Q: The target is Dual specificity protein phosphatase 13-like, from Cyprininae; the sequence may be one domain of it.
Target sequence: CFNSCILSICRSVANDRFSVWKLGITRVLNAAHGKMHCQGSHQFYGSTVEYYGVPADDSPSFNLSVYFHPCADYIKEVLSSPGERVLVHCAVGVSRSASLVLAYLMIHQHLSLLEAIKTVKEHRWIFPNRGFLKQLRALDATLR
Starting binder, a nanobody numbered sequentially along its chain: EVQLVESGGGLVQAGGSLRLSCVASGIILSKSVNAWYRQPPGNERDWVATISKTGTSYADSVKGRFTVSRDNAKNTLYLQMNSLEPEDTATYYCWDMRGGIWGQGTLVTVSS

Modelled complex:
Amino acid sequence: CFNSCILSICRSVANDRFSVWKLGITRVLNAAHGKMHCQGSHQFYGSTVEYYGVPADDSPSFNLSVYFHPCADYIKEVLSSPGERVLVHCAVGVSRSASLVLAYLMIHQHLSLLEAIKTVKEHRWIFPNRGFLKQLRALDATLR
Amino acid sequence: EVQLVESGGGLVQAGGSLRLSCVASGIILSKSVNAWYRQPPGNERDWVATISKTGTSYADSVKGRFTVSRDNAKNTLYLQMNSLEPEDTATYYCWDMRGGIWGQGTLVTVSS
Repeated sequence: CFNSCILSICRSVANDRFSVWKLGITRVLNAAHGKMHCQGSHQFYGSTVEYYGVPADDSPSFNLSVYFHPCADYIKEVLSSPGERVLVHCAVGVSRSASLVLAYLMIHQHLSLLEAIKTVKEHRWIFPNRGFLKQLRALDATLR
Repeated sequence: EVQLVESGGGLVQAGGSLRLSCVASGIILSKSVNAWYRQPPGNERDWVATISKTGTSYADSVKGRFTVSRDNAKNTLYLQMNSLEPEDTATYYCWDMRGGIWGQGTLVTVSS
């Protein structure tokens, strides 16, 4: 499984078209679609980047878990396609997008929540909020 | 105007079968990831099934009993529900990722 890396959970890269181009990113999943400080759209990235948005709030009361499986399936679809790279981001880059990446690793790479957190932390800092962590723990329990 | 409309819900006996439909207008389902969800009375909305270009996936509670499919010519998403149990009683919703929208739901009641 040598091409299964998820490229980035990074808001500054997402807002910089040159950085997106330089990293070879072809797909964007914006976990903060339509929220303050998030500028992503199909028009922003042009025709070479496919854009999908999830309108998540970074609030412990927001039910992000309804998006875990569909977004994980999408990430798997992109990473299964040769030459495709996906950027998963949100406004802050440590909670919403991180939670979707963790869910992908748990569902499709069969990692426990702890293993998924360890894997992502090797590359960047993440801090899912308390509500998202509770939702991820519930997912972990159902995947056992 | 983008719209998803579910139909096919109703009352069915335990062990029975039902097929739900979700007709889309204003969007093309085959270009997106689609999903079915259900909300049991008094509970949170739960994920049921997903269909994408590369395949399908199912919640453990419905594997082997439910099948998601779509008809691209009719722009319609389907959920075939077999071996229904009272615990499957819920309002069922379709969802489209690219459009970011939900349908209004269709009620399924499974009686013993």
The structures and binding effects discussed here are computed estimates, and only experiments could confirm them. Is the S57I variant a poorer binder of the target than the running best, which for now is the starting design?

A: Yes, it is predicted to be a poorer binder. S57 is in CDR2, where it hydrogen-bonds to the target's D73, an acidic helix residue. The model doesn't settle on a reliable placement for I57. The likely cost is polarity: isoleucine's side chain can't hydrogen-bond to D73. The starting design stays the running best.

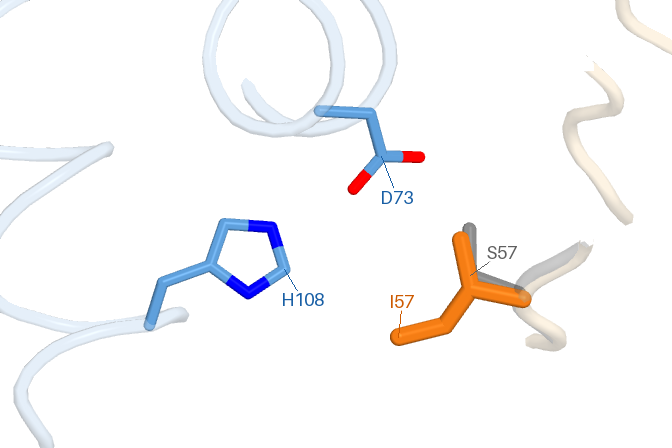
S57I laid onto the earlier design's pose, with the old side chain in gray, the new one in orange and the target's D73 and H108 in blue. Each close-up shows one of several predicted models, with close polar atoms joined by dashes; the text counts only contacts that most of the models share.

Q: Had R98I been chosen instead, would the binder have held onto the target more firmly?

A: No, less firmly, by the prediction. R98 is in CDR3, where it forms a salt bridge with the target's E50 and lies against the target's Y52. Isoleucine has no charge to offer E50, which probably explains the loss, though the predicted position of I98 is itself uncertain. The running best is unchanged.

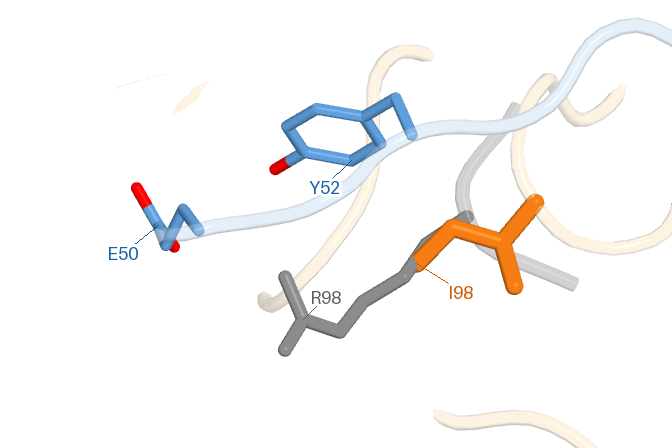
R98I in CDR3, shown with the target's E50 and Y52.

Q: Back to CDR2. Does the binder bind the target better with S57V?

A: No, worse, according to the model. As with isoleucine, the change replaces a hydroxyl that hydrogen-bonds to the target's D73 with a purely hydrocarbon side chain. Valine is smaller than isoleucine, yet it fares poorly too, so lost polarity seems a likelier reason than bulk. V57 has no dependable modelled contacts, and the starting design is kept.

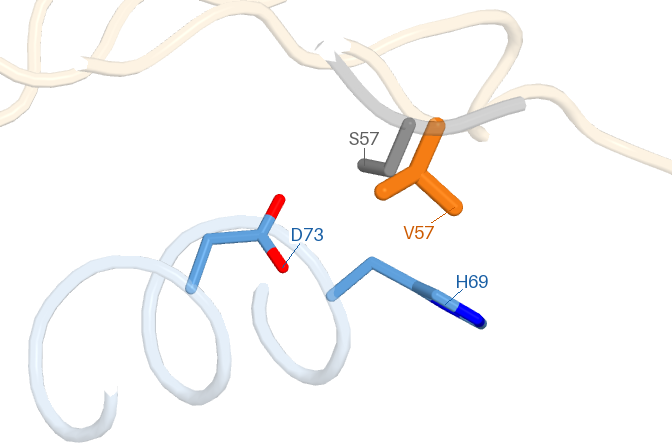
S57V in CDR2, shown with the target's H69 and D73.

Q: Now two CDR2 changes together, T50I and S52N. Is this variant a poorer binder than the running best?

A: No, it is predicted to be an equivalent binder. T50 touches the target's D73; I50 reaches H69 and P70 as well. S52 has only marginal contact with the target's E77, whereas N52 rests against E77 and its side chain hydrogen-bonds to the backbone of D73. Elsewhere, M97 and R98 gain contacts while W47 loses its contact with P70. The contacts don't explain why these gains bring no overall benefit. Neither change is carried forward.

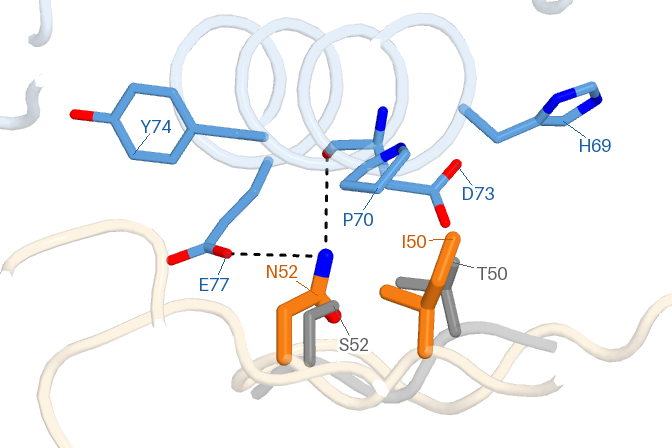
T50I and S52N in CDR2, shown with the target's H69, P70, D73, Y74 and E77.

Q: Had V33L and M97Y been chosen together, would the binder have held on more firmly?

A: No, less firmly, in the computed ranking. V33, in CDR1, packs against the target's Y74. M97, in CDR3, lies among the target's L29, Y52, C71 and Y74. Neither new side chain is placed with confidence. Tyrosine is bulkier and more rigid than methionine, which may be a problem in such a crowded spot, but this pair alone can't show which change does the harm. The starting design remains the one to beat.

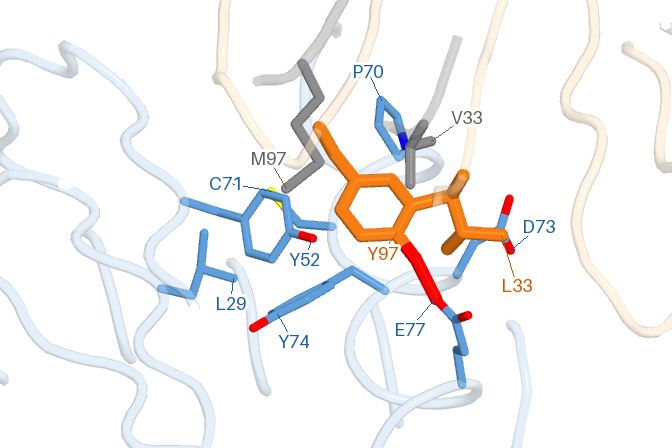
V33L and M97Y, shown with the target's L29, Y52, P70, C71, D73, Y74 and E77.

Q: Does the binder bind better with K53Y and S57D, both in CDR2?

A: No, worse, the model suggests. K53 packs against the target's E77, and S57 hydrogen-bonds to the target's D73. Tyrosine gives up a positive charge beside one acid, and aspartate puts a negative charge near the other, so lost attraction and added repulsion are both plausible. The two effects can't be separated here, and the new contacts are unclear. Nothing is carried forward.

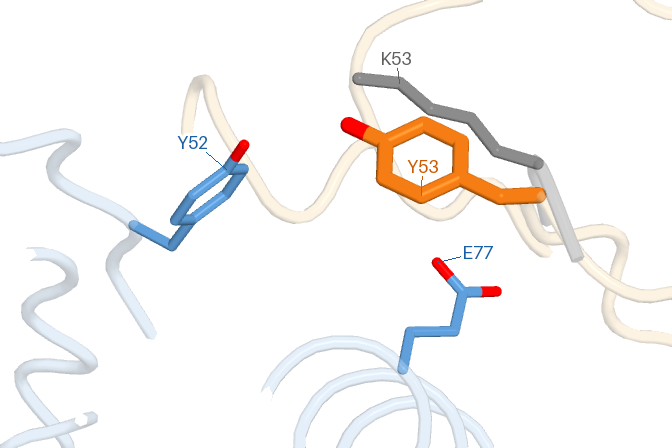
K53Y in CDR2, shown with the target's Y52 and E77.

Q: Take M97 alone. Is the M97W variant a poorer binder than the running best?

A: Yes, a much poorer one, by prediction. M97 touches the target's L29, Y52, C71 and Y74 at once. Tryptophan is also hydrophobic but far larger, so size is the probable obstacle. The model offers no trustworthy position for W97, and M97 stays.

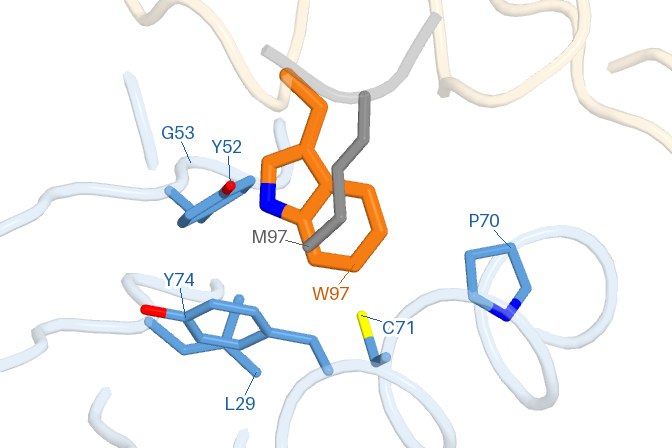
M97W in CDR3, shown with the target's L29, Y52, G53, P70, C71 and Y74.

Q: Had the smaller aromatic change M97F been chosen, would the binder have held on more firmly?

A: No, less firmly, though the predicted drop is not as large as with tryptophan. Phenylalanine is hydrophobic, so greasiness alone evidently isn't enough. Its rigid ring may suit the space among L29, Y52, C71 and Y74 less well than methionine's flexible chain, but F97's contacts are too uncertain to confirm that. The starting design still leads.

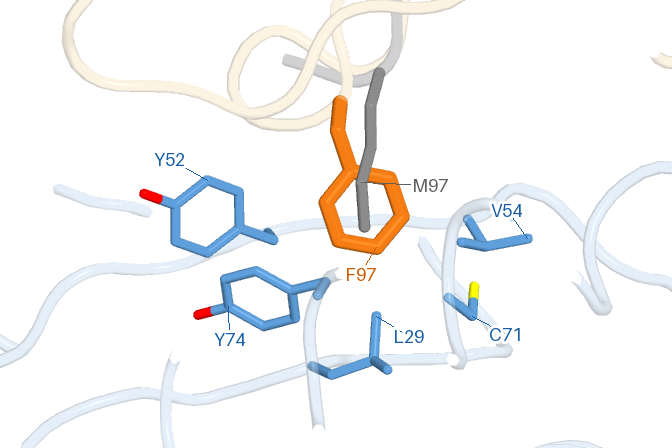
M97F in CDR3, shown with the target's L29, Y52, V54, C71 and Y74.

Q: Does the binder bind better with T50Y?

A: No, worse, as modelled. T50 is a small CDR2 residue resting against the target's D73. Tyrosine keeps a hydroxyl but adds a large ring, so bulk is the likelier trouble. Where Y50 would sit is not resolved. T50 stays in the running best.

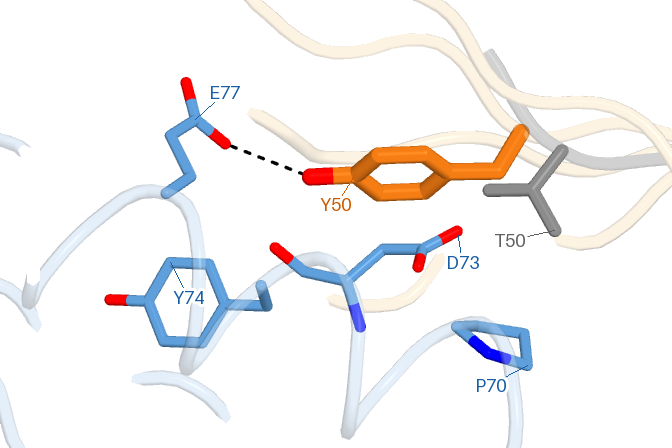
T50Y in CDR2, shown with the target's P70, D73, Y74 and E77.

Q: Now V33L by itself. Is this variant a poorer binder than the running best?

A: No, it is predicted to be a better binder. V33 touches only the target's Y74, while L33 packs against P70, D73 and Y74. Leucine's slightly longer hydrophobic side chain probably covers more of the surface. Nearby, T50 gains a hydrogen bond to D73, and S52 gains one to E77. V33L is carried forward, so the running best is now the starting design plus L33.

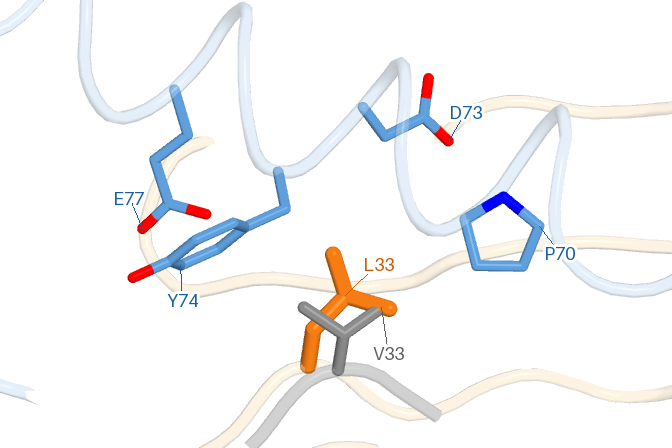
V33L in CDR1, shown with the target's P70, D73, Y74 and E77.

Q: On that new background, had S57I and R98P been chosen, would the binder have held on more firmly?

A: No, far less firmly, according to the prediction. S57 still hydrogen-bonds to the target's D73, and R98 packs on Y52, though its salt bridge with E50 no longer appears among the modelled contacts. Isoleucine removes the polar group at 57, and proline removes a long, charged side chain at 98. Both losses may matter, but their shares are unknown. The L33 design stays in front.

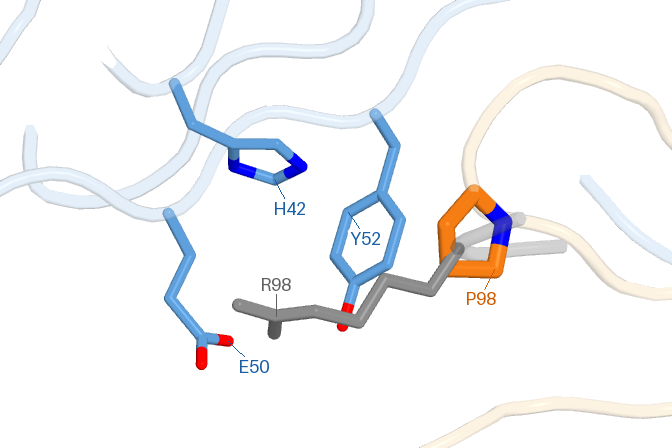
R98P in CDR3, shown with the target's H42, E50 and Y52.

Q: Does the binder bind better with M97Q?

A: No, much worse, by the model's estimate. Glutamine is close to methionine in size but carries a polar amide. M97 lies against L29, C71 and two tyrosines of the target, so burying that amide without suitable partners is a likely penalty. Q97 has no reliable predicted contacts, and M97 is retained.

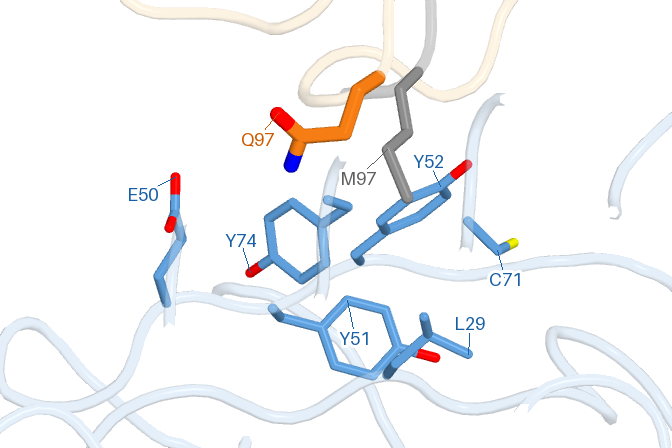
M97Q in CDR3, shown with the target's L29, E50, Y51, Y52, C71 and Y74.

Q: Is the variant with L33Y and S57R a poorer binder than the running best?

A: Yes, a far poorer one, in the predictions. L33 packs against the target's P70, D73 and Y74, and tyrosine would put a bulkier, more polar side chain there. S57 hydrogen-bonds to D73, where arginine's positive charge ought in principle to be welcome. That makes L33Y the easier suspect, but the pair doesn't prove it, and neither new side chain is placed confidently. L33 and S57 both stay.

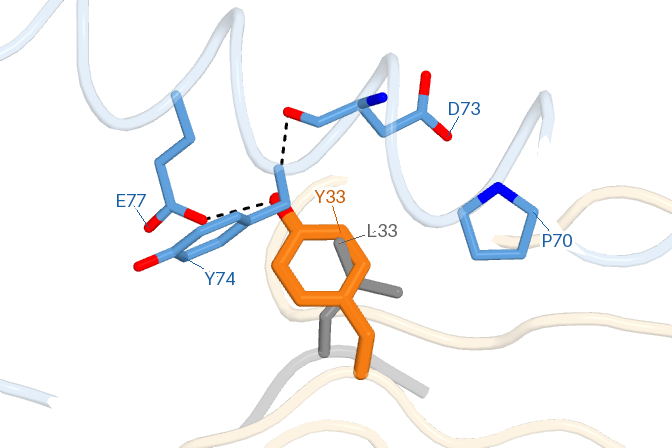
L33Y in CDR1, shown with the target's P70, D73, Y74 and E77.

Q: Had S52N been chosen alone, would the binder have held on more firmly?

A: Yes, more firmly, by prediction. S52 already hydrogen-bonds to the target's E77; N52 keeps that bond and also packs against E77. Asparagine's larger polar side chain plausibly makes fuller contact. In the framework, W102 also gains contact with the target's V66. S52N joins V33L in the running best.

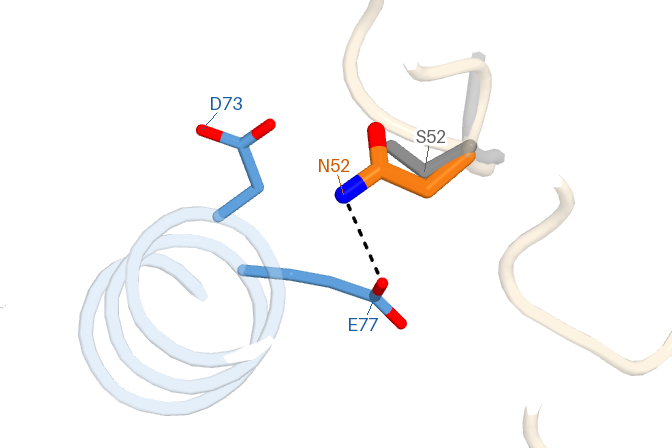
S52N in CDR2, shown with the target's D73 and E77.

Q: Does the binder bind better with S57R and G100S together?

A: Yes, better, the model predicts. S57 hydrogen-bonds to the target's D73. R57 forms a salt bridge with D73, hydrogen-bonds to H69, and packs on both of these and H108. In CDR3, G100 has no steady contact with the target, whereas the side chain of S100 hydrogen-bonds to the backbone of G53. R98 also gains contact with H42, while W47 loses P70. Opposite charges at 57 and D73 offer a likely reason, but the two changes weren't tested apart. Both are carried forward.

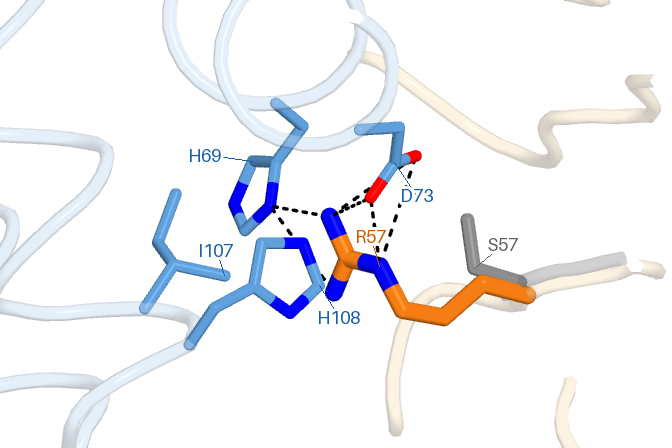
S57R in CDR2, shown with the target's H69, D73, I107 and H108.

Q: Which design is the overall best?

A: It is this one, carrying V33L, S52N, S57R and G100S, and it is predicted to bind far better than the starting design.
Final binder: EVQLVESGGGLVQAGGSLRLSCVASGIILSKSLNAWYRQPPGNERDWVATINKTGTRYADSVKGRFTVSRDNAKNTLYLQMNSLEPEDTATYYCWDMRGSIWGQGTLVTVSS

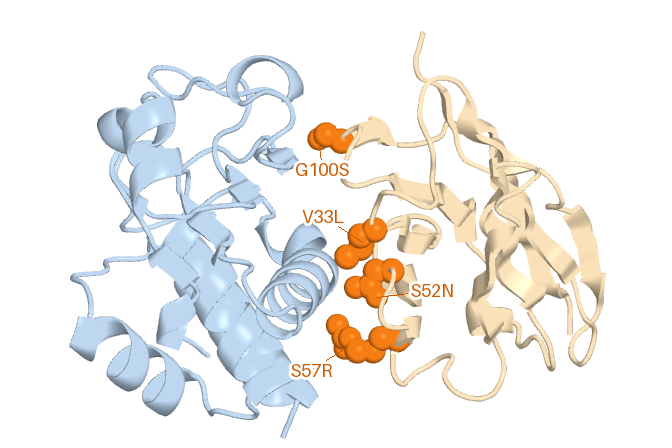
The whole final complex, with the target in pale blue, the binder in pale orange and the side chains that differ from the start as orange spheres.

Q: What, then, does this target want from a binder?

A: The predictions favor a flexible hydrophobic side chain at the center of CDR3. M97 touches L29, Y52, C71 and Y74, and tryptophan, phenylalanine and glutamine each rank lower there; tyrosine does too, though only tested alongside V33L. Position 33 favors leucine, which covers P70, D73 and Y74; tyrosine there is doubtful, having been tried only with S57R.

CDR2 faces the acidic D73 and E77, so it favors polar or positively charged side chains. N52 suits E77. At 57, avoid isoleucine and valine; aspartate also looks unwise, though it was tried only with K53Y. Arginine there appears in one poor pair and one good one, so its benefit may depend on its companions. Position 50 is best kept small, since tyrosine is predicted to hurt; isoleucine, tried with S52N, is neutral.

In CDR3, keep R98: isoleucine is predicted to weaken binding, and proline fares badly alongside S57I. Serine at 100 is promising but untested on its own. Around these positions, the framework residues Y37, W47 and W102 add contacts with V66, P70 and H69, and W95 packs on Y67 and P70; none of these four was varied, so their importance is inferred only from the modelled contacts.